The target is a putative two-component system response regulator from Desulfobacteraceae.

Target sequence: MKNSNNATILIVDDTKTNVDVLVHTLKGQYKLGVALNGKDAVRFATTHHPQLILLDIIMPEMDGFQVCRTLKANPETRGIPIIFITAMDNEIHRRKCIECGGADYITKPFVAAEIKQKIRHHITPA

Starting nanobody, numbered sequentially along the chain: QVQLVESGGGLVQAGGSLRLSCAASGSISGFYRMGWYRQAPGKQRELVAAIIGGSSPDYADSVKGRFTLSRDNAKNTVYLQMNSLKPEDTAVYYCNVEGFDDYWGQGTQVTVSS

Structure prediction before any mutation:
């Protein structure tokens, strides 16, 4: 019998349709939280301590790189693996992901198997 | 834990109005999705209306223009204003909060008589 892992994932994306796709893909397997902007993402990560964060890069006001740097600067949240979500898979963005302390990235459009596999690879056990 | 307290259901004549309330309590410091589903006898539960945070509400086609979902973020309370009620709106209405956990209210009966 596989263990029943109630691992928590915070989804950070300002686009409702992207959030809905991610929720549909992952619900039932994980406990999910949603932040629609960077400020809420920092607040929710700090108060709820999720085991993994899916983090969109392009967001108004506070982008995903700013969120990642903020969380990695805080000892209470720096241990949370962050997987970036990007529309562009290029060397500049990959380098920025690594420099911020991100664990991995996922490209759009979403492929459910890829999302699940990368989460399983990086998620911190409960 | 989040506890959901529903109110406002009841019996109303066709063409009438009702206002449902759902107050979320307990520790809900995160951002979450909150809304209403309904289930009529012999039918599957269907989405009525939902908000994620401060976003504009989404509505089922059957209630657009007649129902209005609003949220008081300071109180973590969601209101469903139901106008121009029809007998087809008769159902048990369930409040739902989706976040790190999925929470449902006990349901409130809405009965619209012709």

All structures and binding changes here are computed from predicted interfaces, not measured.

## Mutant 1

Neither M34, in the binder's CDR1, nor D102, in CDR3, makes steady contact with the target. Does M34→V + D102→E make the starting design a better predicted binder?

Result: Yes, it does, and this mutant becomes the parent. Neither new side chain engages the target, though the binder's F100 adds a contact with target I9. Any benefit is probably indirect and cannot be assigned to either mutation.

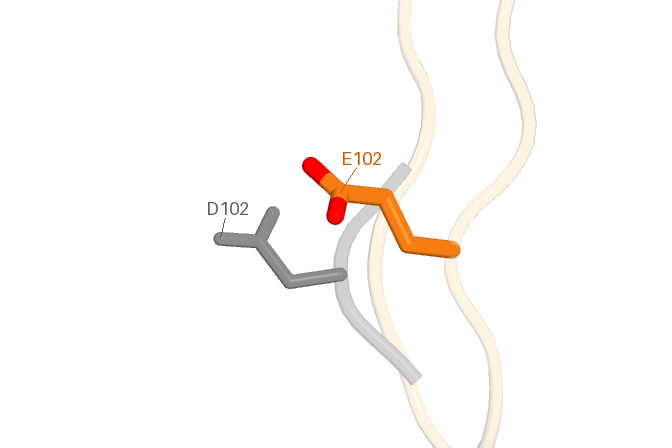
D102→E has no target residue close enough to draw; in all close-ups the old side chain is gray, the new one orange and target residues blue. Each close-up shows one of several predicted models, with close polar atoms joined by dashes; the description keeps to bonds found in a majority of the models.

## Mutant 2

The binder's S29 (CDR1) grazes target V34, R43 and F44, while its S55 (CDR2) rests against target K16. Might S29→K + S55→K be expected to bind more poorly?

Result: Yes, far poorer binding is expected, and the parent stays. No reliable complex emerges. The lysines may be repelled by the target's positively charged R43 and K16.

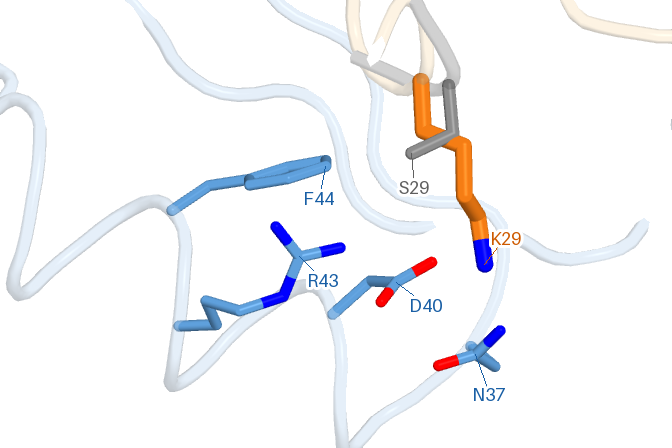
S29→K, laid onto the parent's pose, near target D40, R43 and F44.

## Mutant 3

The binder's F100 (CDR3) lies against target T8, I9, L10, K31, L32, G33, H48 and P50, and forms a backbone hydrogen bond with L32. S29 is only lightly engaged. Briefly: S29→D + F100→V and predicted binding?

Result: Impairs it greatly; the parent stays. The model cannot place the binder with confidence. Valine probably covers too little of the ring's site, though the aspartate may also contribute.

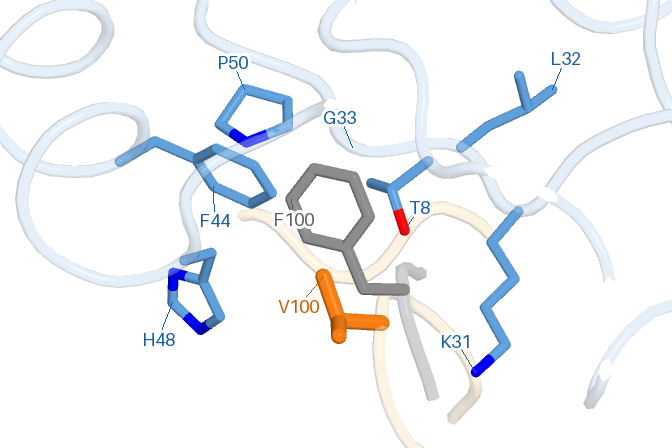
F100→V with target T8, K31, L32, G33, H48 and P50.

## Mutant 4

F100→L alone replaces the binder's ring lying between the target's strands and H48. Does it represent an improvement in predicted binding?

Result: No, a large regression, with no dependable pose, so the parent stays. Leucine is also hydrophobic, which suggests that the site needs the flat shape of phenylalanine as well as its nonpolar character.

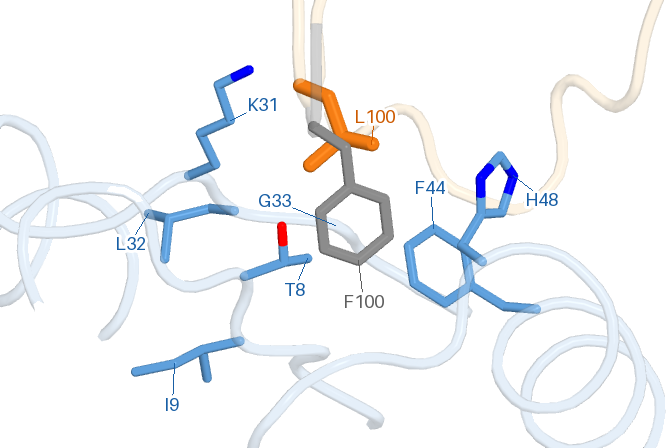
F100→L with target T8, I9, L32, G33 and H48.

## Mutant 5

The binder's Y32 (CDR1) sits against target V23 and L32. Evaluate Y32→H: is it predicted to be a better binder, a worse binder, or equivalent?

Result: A worse binder, whose placement is uncertain; the parent stays. Histidine's smaller, more polar ring is probably a poorer partner for these hydrophobic side chains.

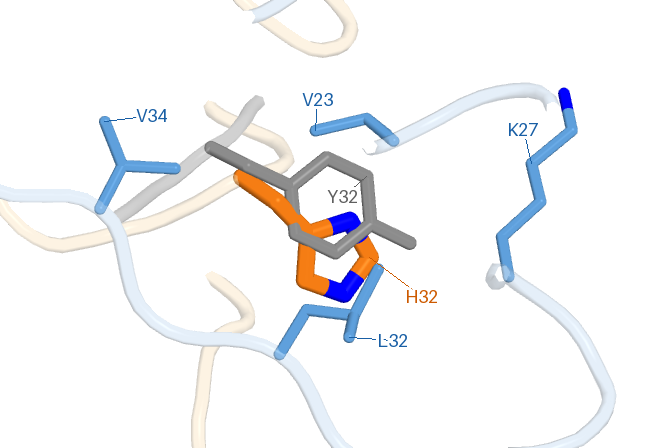
Y32→H with target V23, K27, L32 and V34.

## Mutant 6

The binder's F100 reaches from target T8 and L10 across to H48 and P50. Does trimming it to a methyl group, F100→A, make a better predicted binder?

Result: No, a much worse one, and the parent stays. No convincing pose is found. Alanine can still form backbone hydrogen bonds, so the loss points to the ring itself as an anchor.

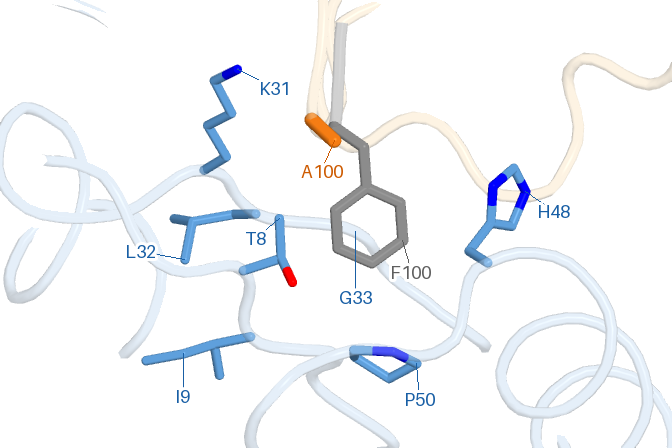
F100→A, laid onto the parent's pose, with target T8, L32, H48 and P50.

## Mutant 7

The binder's S56 (CDR2) only brushes target K16, while F100 occupies its broad site beside target G33 and H48. Might S56→G + F100→W be expected to bind more poorly?

Result: Yes, much poorer binding is expected; the parent stays. The complex is not reliably modelled. Tryptophan may be too bulky here, although glycine could also loosen CDR2.

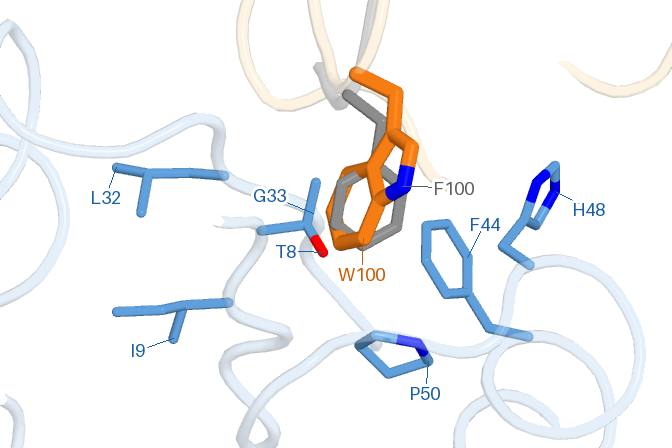
F100→W with target T8, I9, G33, F44 and H48.

## Mutant 8

The binder's S29 makes glancing contact with target V34, R43 and F44. Briefly: S29→M and predicted binding?

Result: Little or no effect, so the parent stays. Methionine merely skims target V34 and D40, and elsewhere the backbone of the binder's G54 hydrogen-bonds to target D20. Position 29 seems to lie at the rim, where a longer side chain buries little.

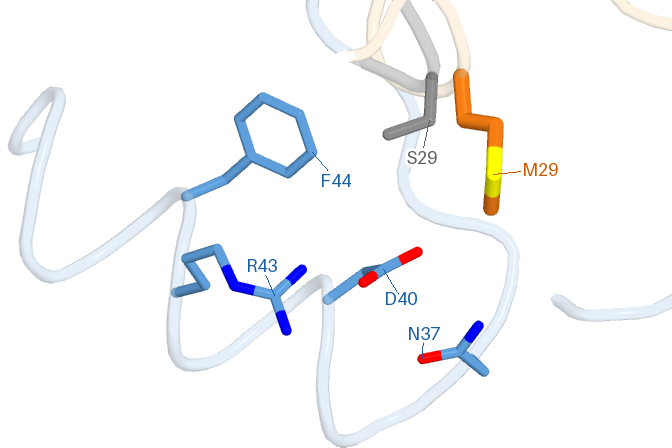
S29→M near target N37, D40, R43 and F44.

## Mutant 9

The binder's G30 (CDR1) forms a backbone hydrogen bond with target V34, and its G99 (CDR3) just reaches target L32. Does G30→V + G99→I represent an improvement in predicted binding?

Result: No, a regression, without a trustworthy pose; the parent stays. Both new side chains branch next to the backbone, and either might hinder a close approach to the target's strand.

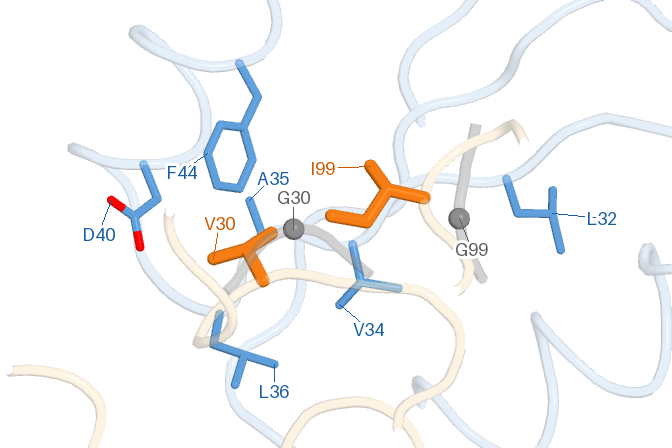
G30→V + G99→I, laid onto the parent's pose, with target L32, V34, L36 and F44.

## Mutant 10

The binder's S27 (CDR1) grazes target R43, and G30 holds target V34 through its backbone alone. Evaluate S27→G + G30→F: better, worse, or equivalent in predicted binding?

Result: A far better binder, and the new parent. F30 keeps the backbone bond and settles against target L10, G33, F44 and H48, while G27 has no steady contact. The binder's I52 gains contact with target H24, and its G54 backbone bonds to target D20. F100 gives up target L10 and its hydrogen bond to L32. The new ring filling a largely hydrophobic patch is the likeliest explanation, though neither mutation is tested alone.

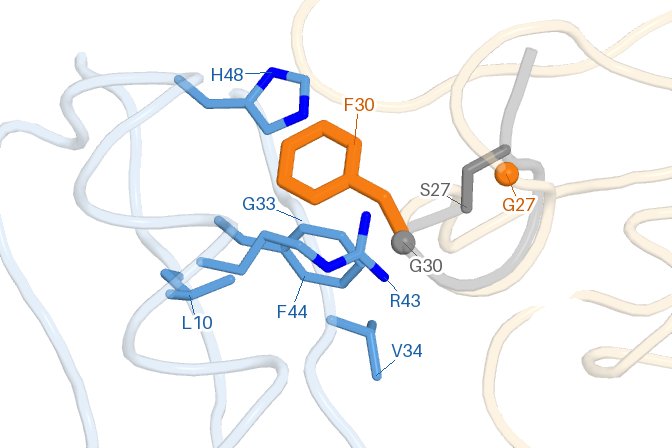
G30→F + S27→G with target L10, G33, V34, R43, F44 and H48.

## Mutant 11

The binder's S55 now lightly touches target D20, and F100 still covers target T8, I9, K31, L32, G33, H48 and P50. Does S55→Q + F100→Y make a better predicted binder?

Result: No, a much worse one, with no settled pose; the parent stays. Tyrosine's hydroxyl may lack room or a partner in this site, but the glutamine cannot be ruled out.

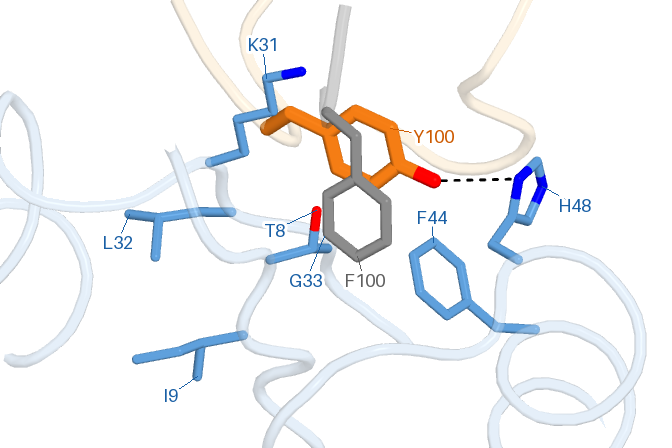
F100→Y with target T8, I9, L32, G33 and H48.

## Mutant 12

The binder's G99 skims target K31 and L32. Might G99→F be expected to bind more poorly?

Result: Yes, far poorer binding is expected, and the parent stays. F99 meets target G33, F44 and H48, but the binder's F30 loses L10, G33 and H48. The rings apparently compete for one patch. F100 regains target L10 and its bond to L32, and the binder's D101 forms a salt bridge with target K31, yet these do not compensate.

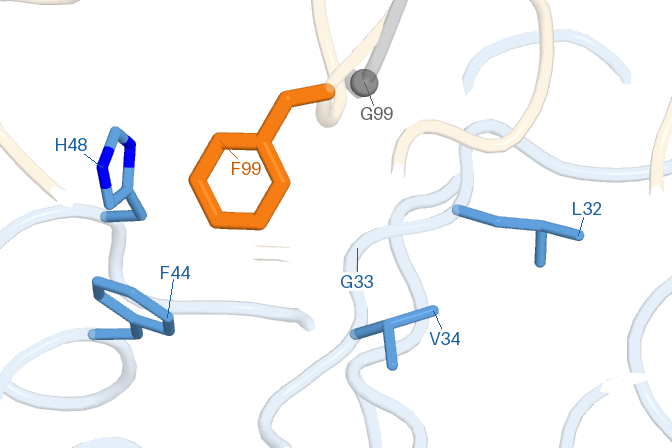
G99→F with target L32, G33, F44 and H48.

## Mutant 13

The binder's F30 and F100 flank target G33 and H48, with F30 also reaching L10 and F44. Briefly: F30→L + F100→S and predicted binding?

Result: Impairs it severely; the parent stays. No credible complex is found. Both aromatic anchors probably matter, but losing F100 alone is costly in earlier mutants, so this says little about leucine at 30.

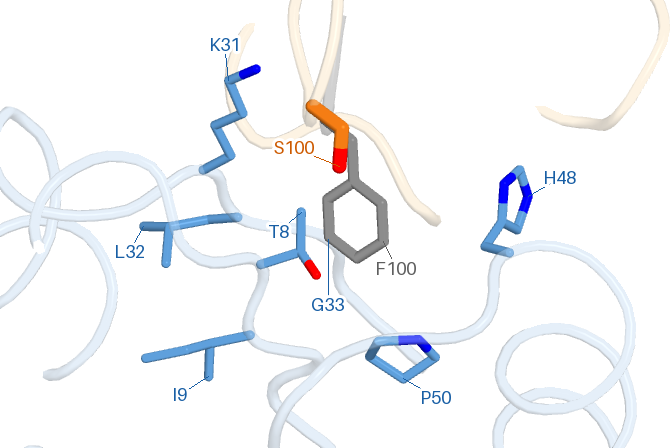
F100→S, laid onto the parent's pose, with target T8, L32, G33, H48 and P50.

## Mutant 14

The binder's F30 contacts target L10, G33, F44 and H48, and its G53 (CDR2) brushes target V19, D20 and V23. Does F30→Y + G53→N represent an improvement in predicted binding?

Result: No, a large regression; the parent stays. Y30 keeps the ring's other contacts and its backbone bond but loses target L10. N53 presses against target V23, and the binder's I52 loses target H24. The hydroxyl may be unwelcome near L10, or asparagine may push CDR2 off the helix.

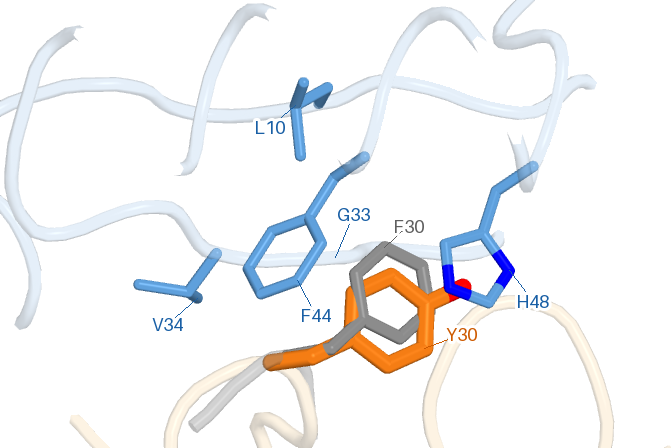
F30→Y with target L10, G33, V34, F44 and H48.

## Mutant 15

The binder's G54 (CDR2) hydrogen-bonds to target D20 through its backbone. Evaluate G54→M: is it expected to be better, worse, or equivalent?

Result: A better binder, which becomes the parent. M54 keeps that bond and nestles among target K16, V19, V34 and L36. The backbone of the binder's G26 also gains a hydrogen bond to target R43. Methionine probably fills a hydrophobic hollow between helix and strand that glycine leaves empty.

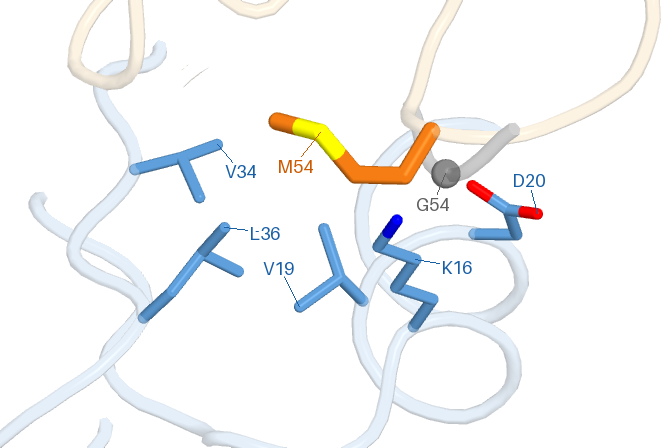
G54→M with target K16, V19, D20, V34 and L36.

## Mutant 16

The binder's M54 occupies the hollow by target V19 and L36, and F100 its site by target T8 and P50. Does M54→G + F100→I make a better predicted binder?

Result: No, a much worse one; the parent stays. G54 only grazes target K16, V19 and D20. I100 contacts target T8, K31, F44 and H48 and bonds to the L32 backbone, but misses I9, G33 and P50. The binder's F30 shifts from target L10 and G33 toward D40 and R43. Its G26 loses the R43 bond, while D101 pairs with target K31. Reversing G54→M presumably explains part of the loss, and the disturbed aromatic packing the rest.

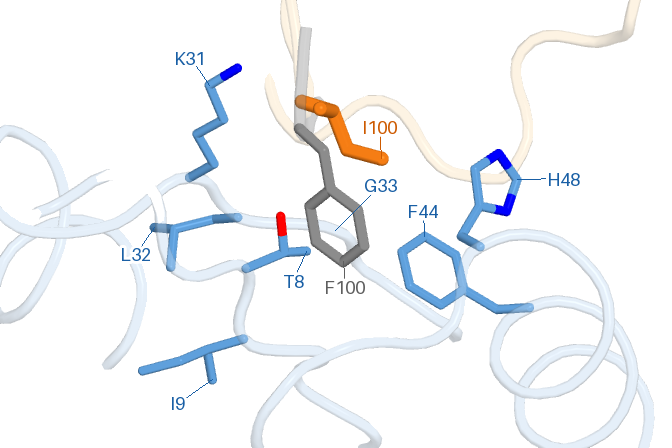
F100→I with target T8, K31, L32, F44 and H48.

## Mutant 17

The binder's M54 touches target K16, V19, V34 and L36, and both it and S55 hydrogen-bond to target D20. Might M54→V + S55→H be expected to bind more poorly?

Result: No; binding should be similar, and the parent stays. V54 no longer reaches target V34, H55 leans on target K16 and T17, and both keep the D20 bonds. The binder's G26 loses its bond to target R43. Either valine suffices or histidine's added contacts offset its shorter reach.

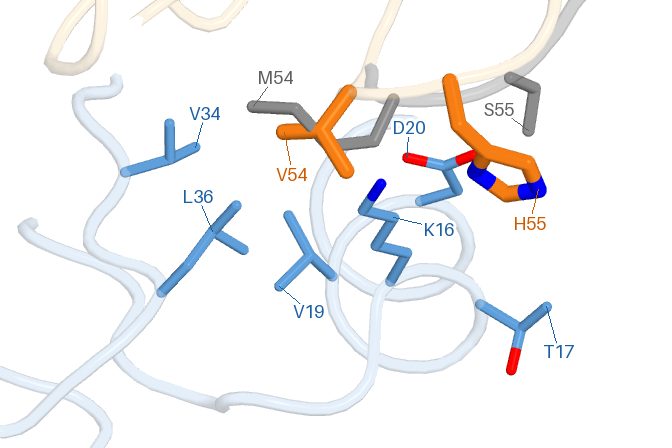
M54→V + S55→H with target K16, T17, V19, D20 and L36.

## Mutant 18

The binder's F30 sits against target L10, G33, F44 and H48, with a backbone bond to V34. Briefly: F30→W and predicted binding?

Result: No appreciable effect, so the parent stays. W30 preserves all those contacts. The patch seems to accept a larger ring without rewarding it.

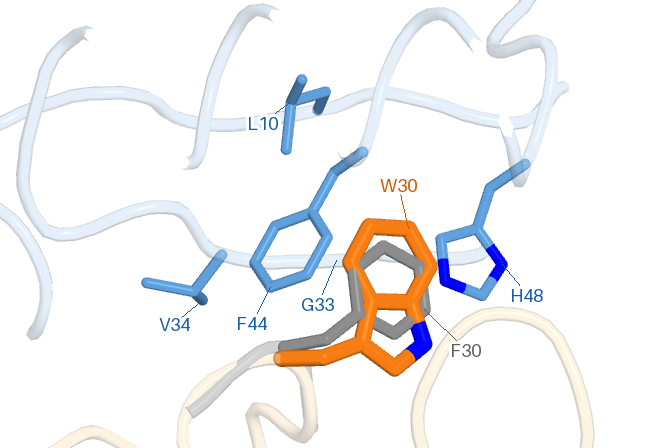
F30→W with target L10, G33, V34, F44 and H48.

## What the predictions favor

The best design overall is mutant 15, carrying S27→G + G30→F + M34→V + G54→M + D102→E. It is confidently modelled and predicted to bind far better than the starting nanobody.

Final sequence: QVQLVESGGGLVQAGGSLRLSCAASGGISFFYRVGWYRQAPGKQRELVAAIIGMSSPDYADSVKGRFTLSRDNAKNTVYLQMNSLKPEDTAVYYCNVEGFDEYWGQGTQVTVSS

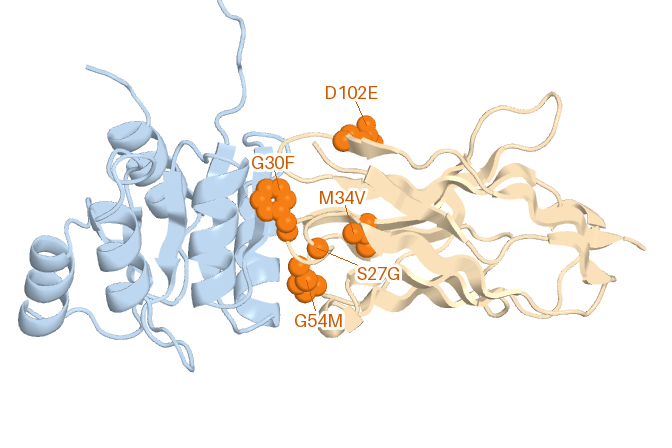
The final complex, with the target pale blue, the binder pale orange and side chains that differ from the start as orange spheres.

The predictions favor two aromatic anchors flanking target G33 and H48. Binder position 100 wants phenylalanine: every mutant replacing it fares far worse, including the single changes to leucine and alanine. Position 30 takes phenylalanine or tryptophan against target L10 and F44, with its backbone bonded to V34. Tyrosine is preferred to histidine at binder position 32, beside target V23 and L32.

In CDR2, position 54 favors a hydrophobic side chain near target V19 and L36: methionine, or valine when paired with histidine at 55. The best design also has hydrogen bonds from positions 54 and 55 to target D20, and I52 against target H24 and K27.

The predictions argue against bulk at binder position 99, where phenylalanine displaces F30. Charged residues at 29, lysine at 55, tyrosine at 30 and asparagine at 53 also warrant caution, though each appears only alongside another mutation.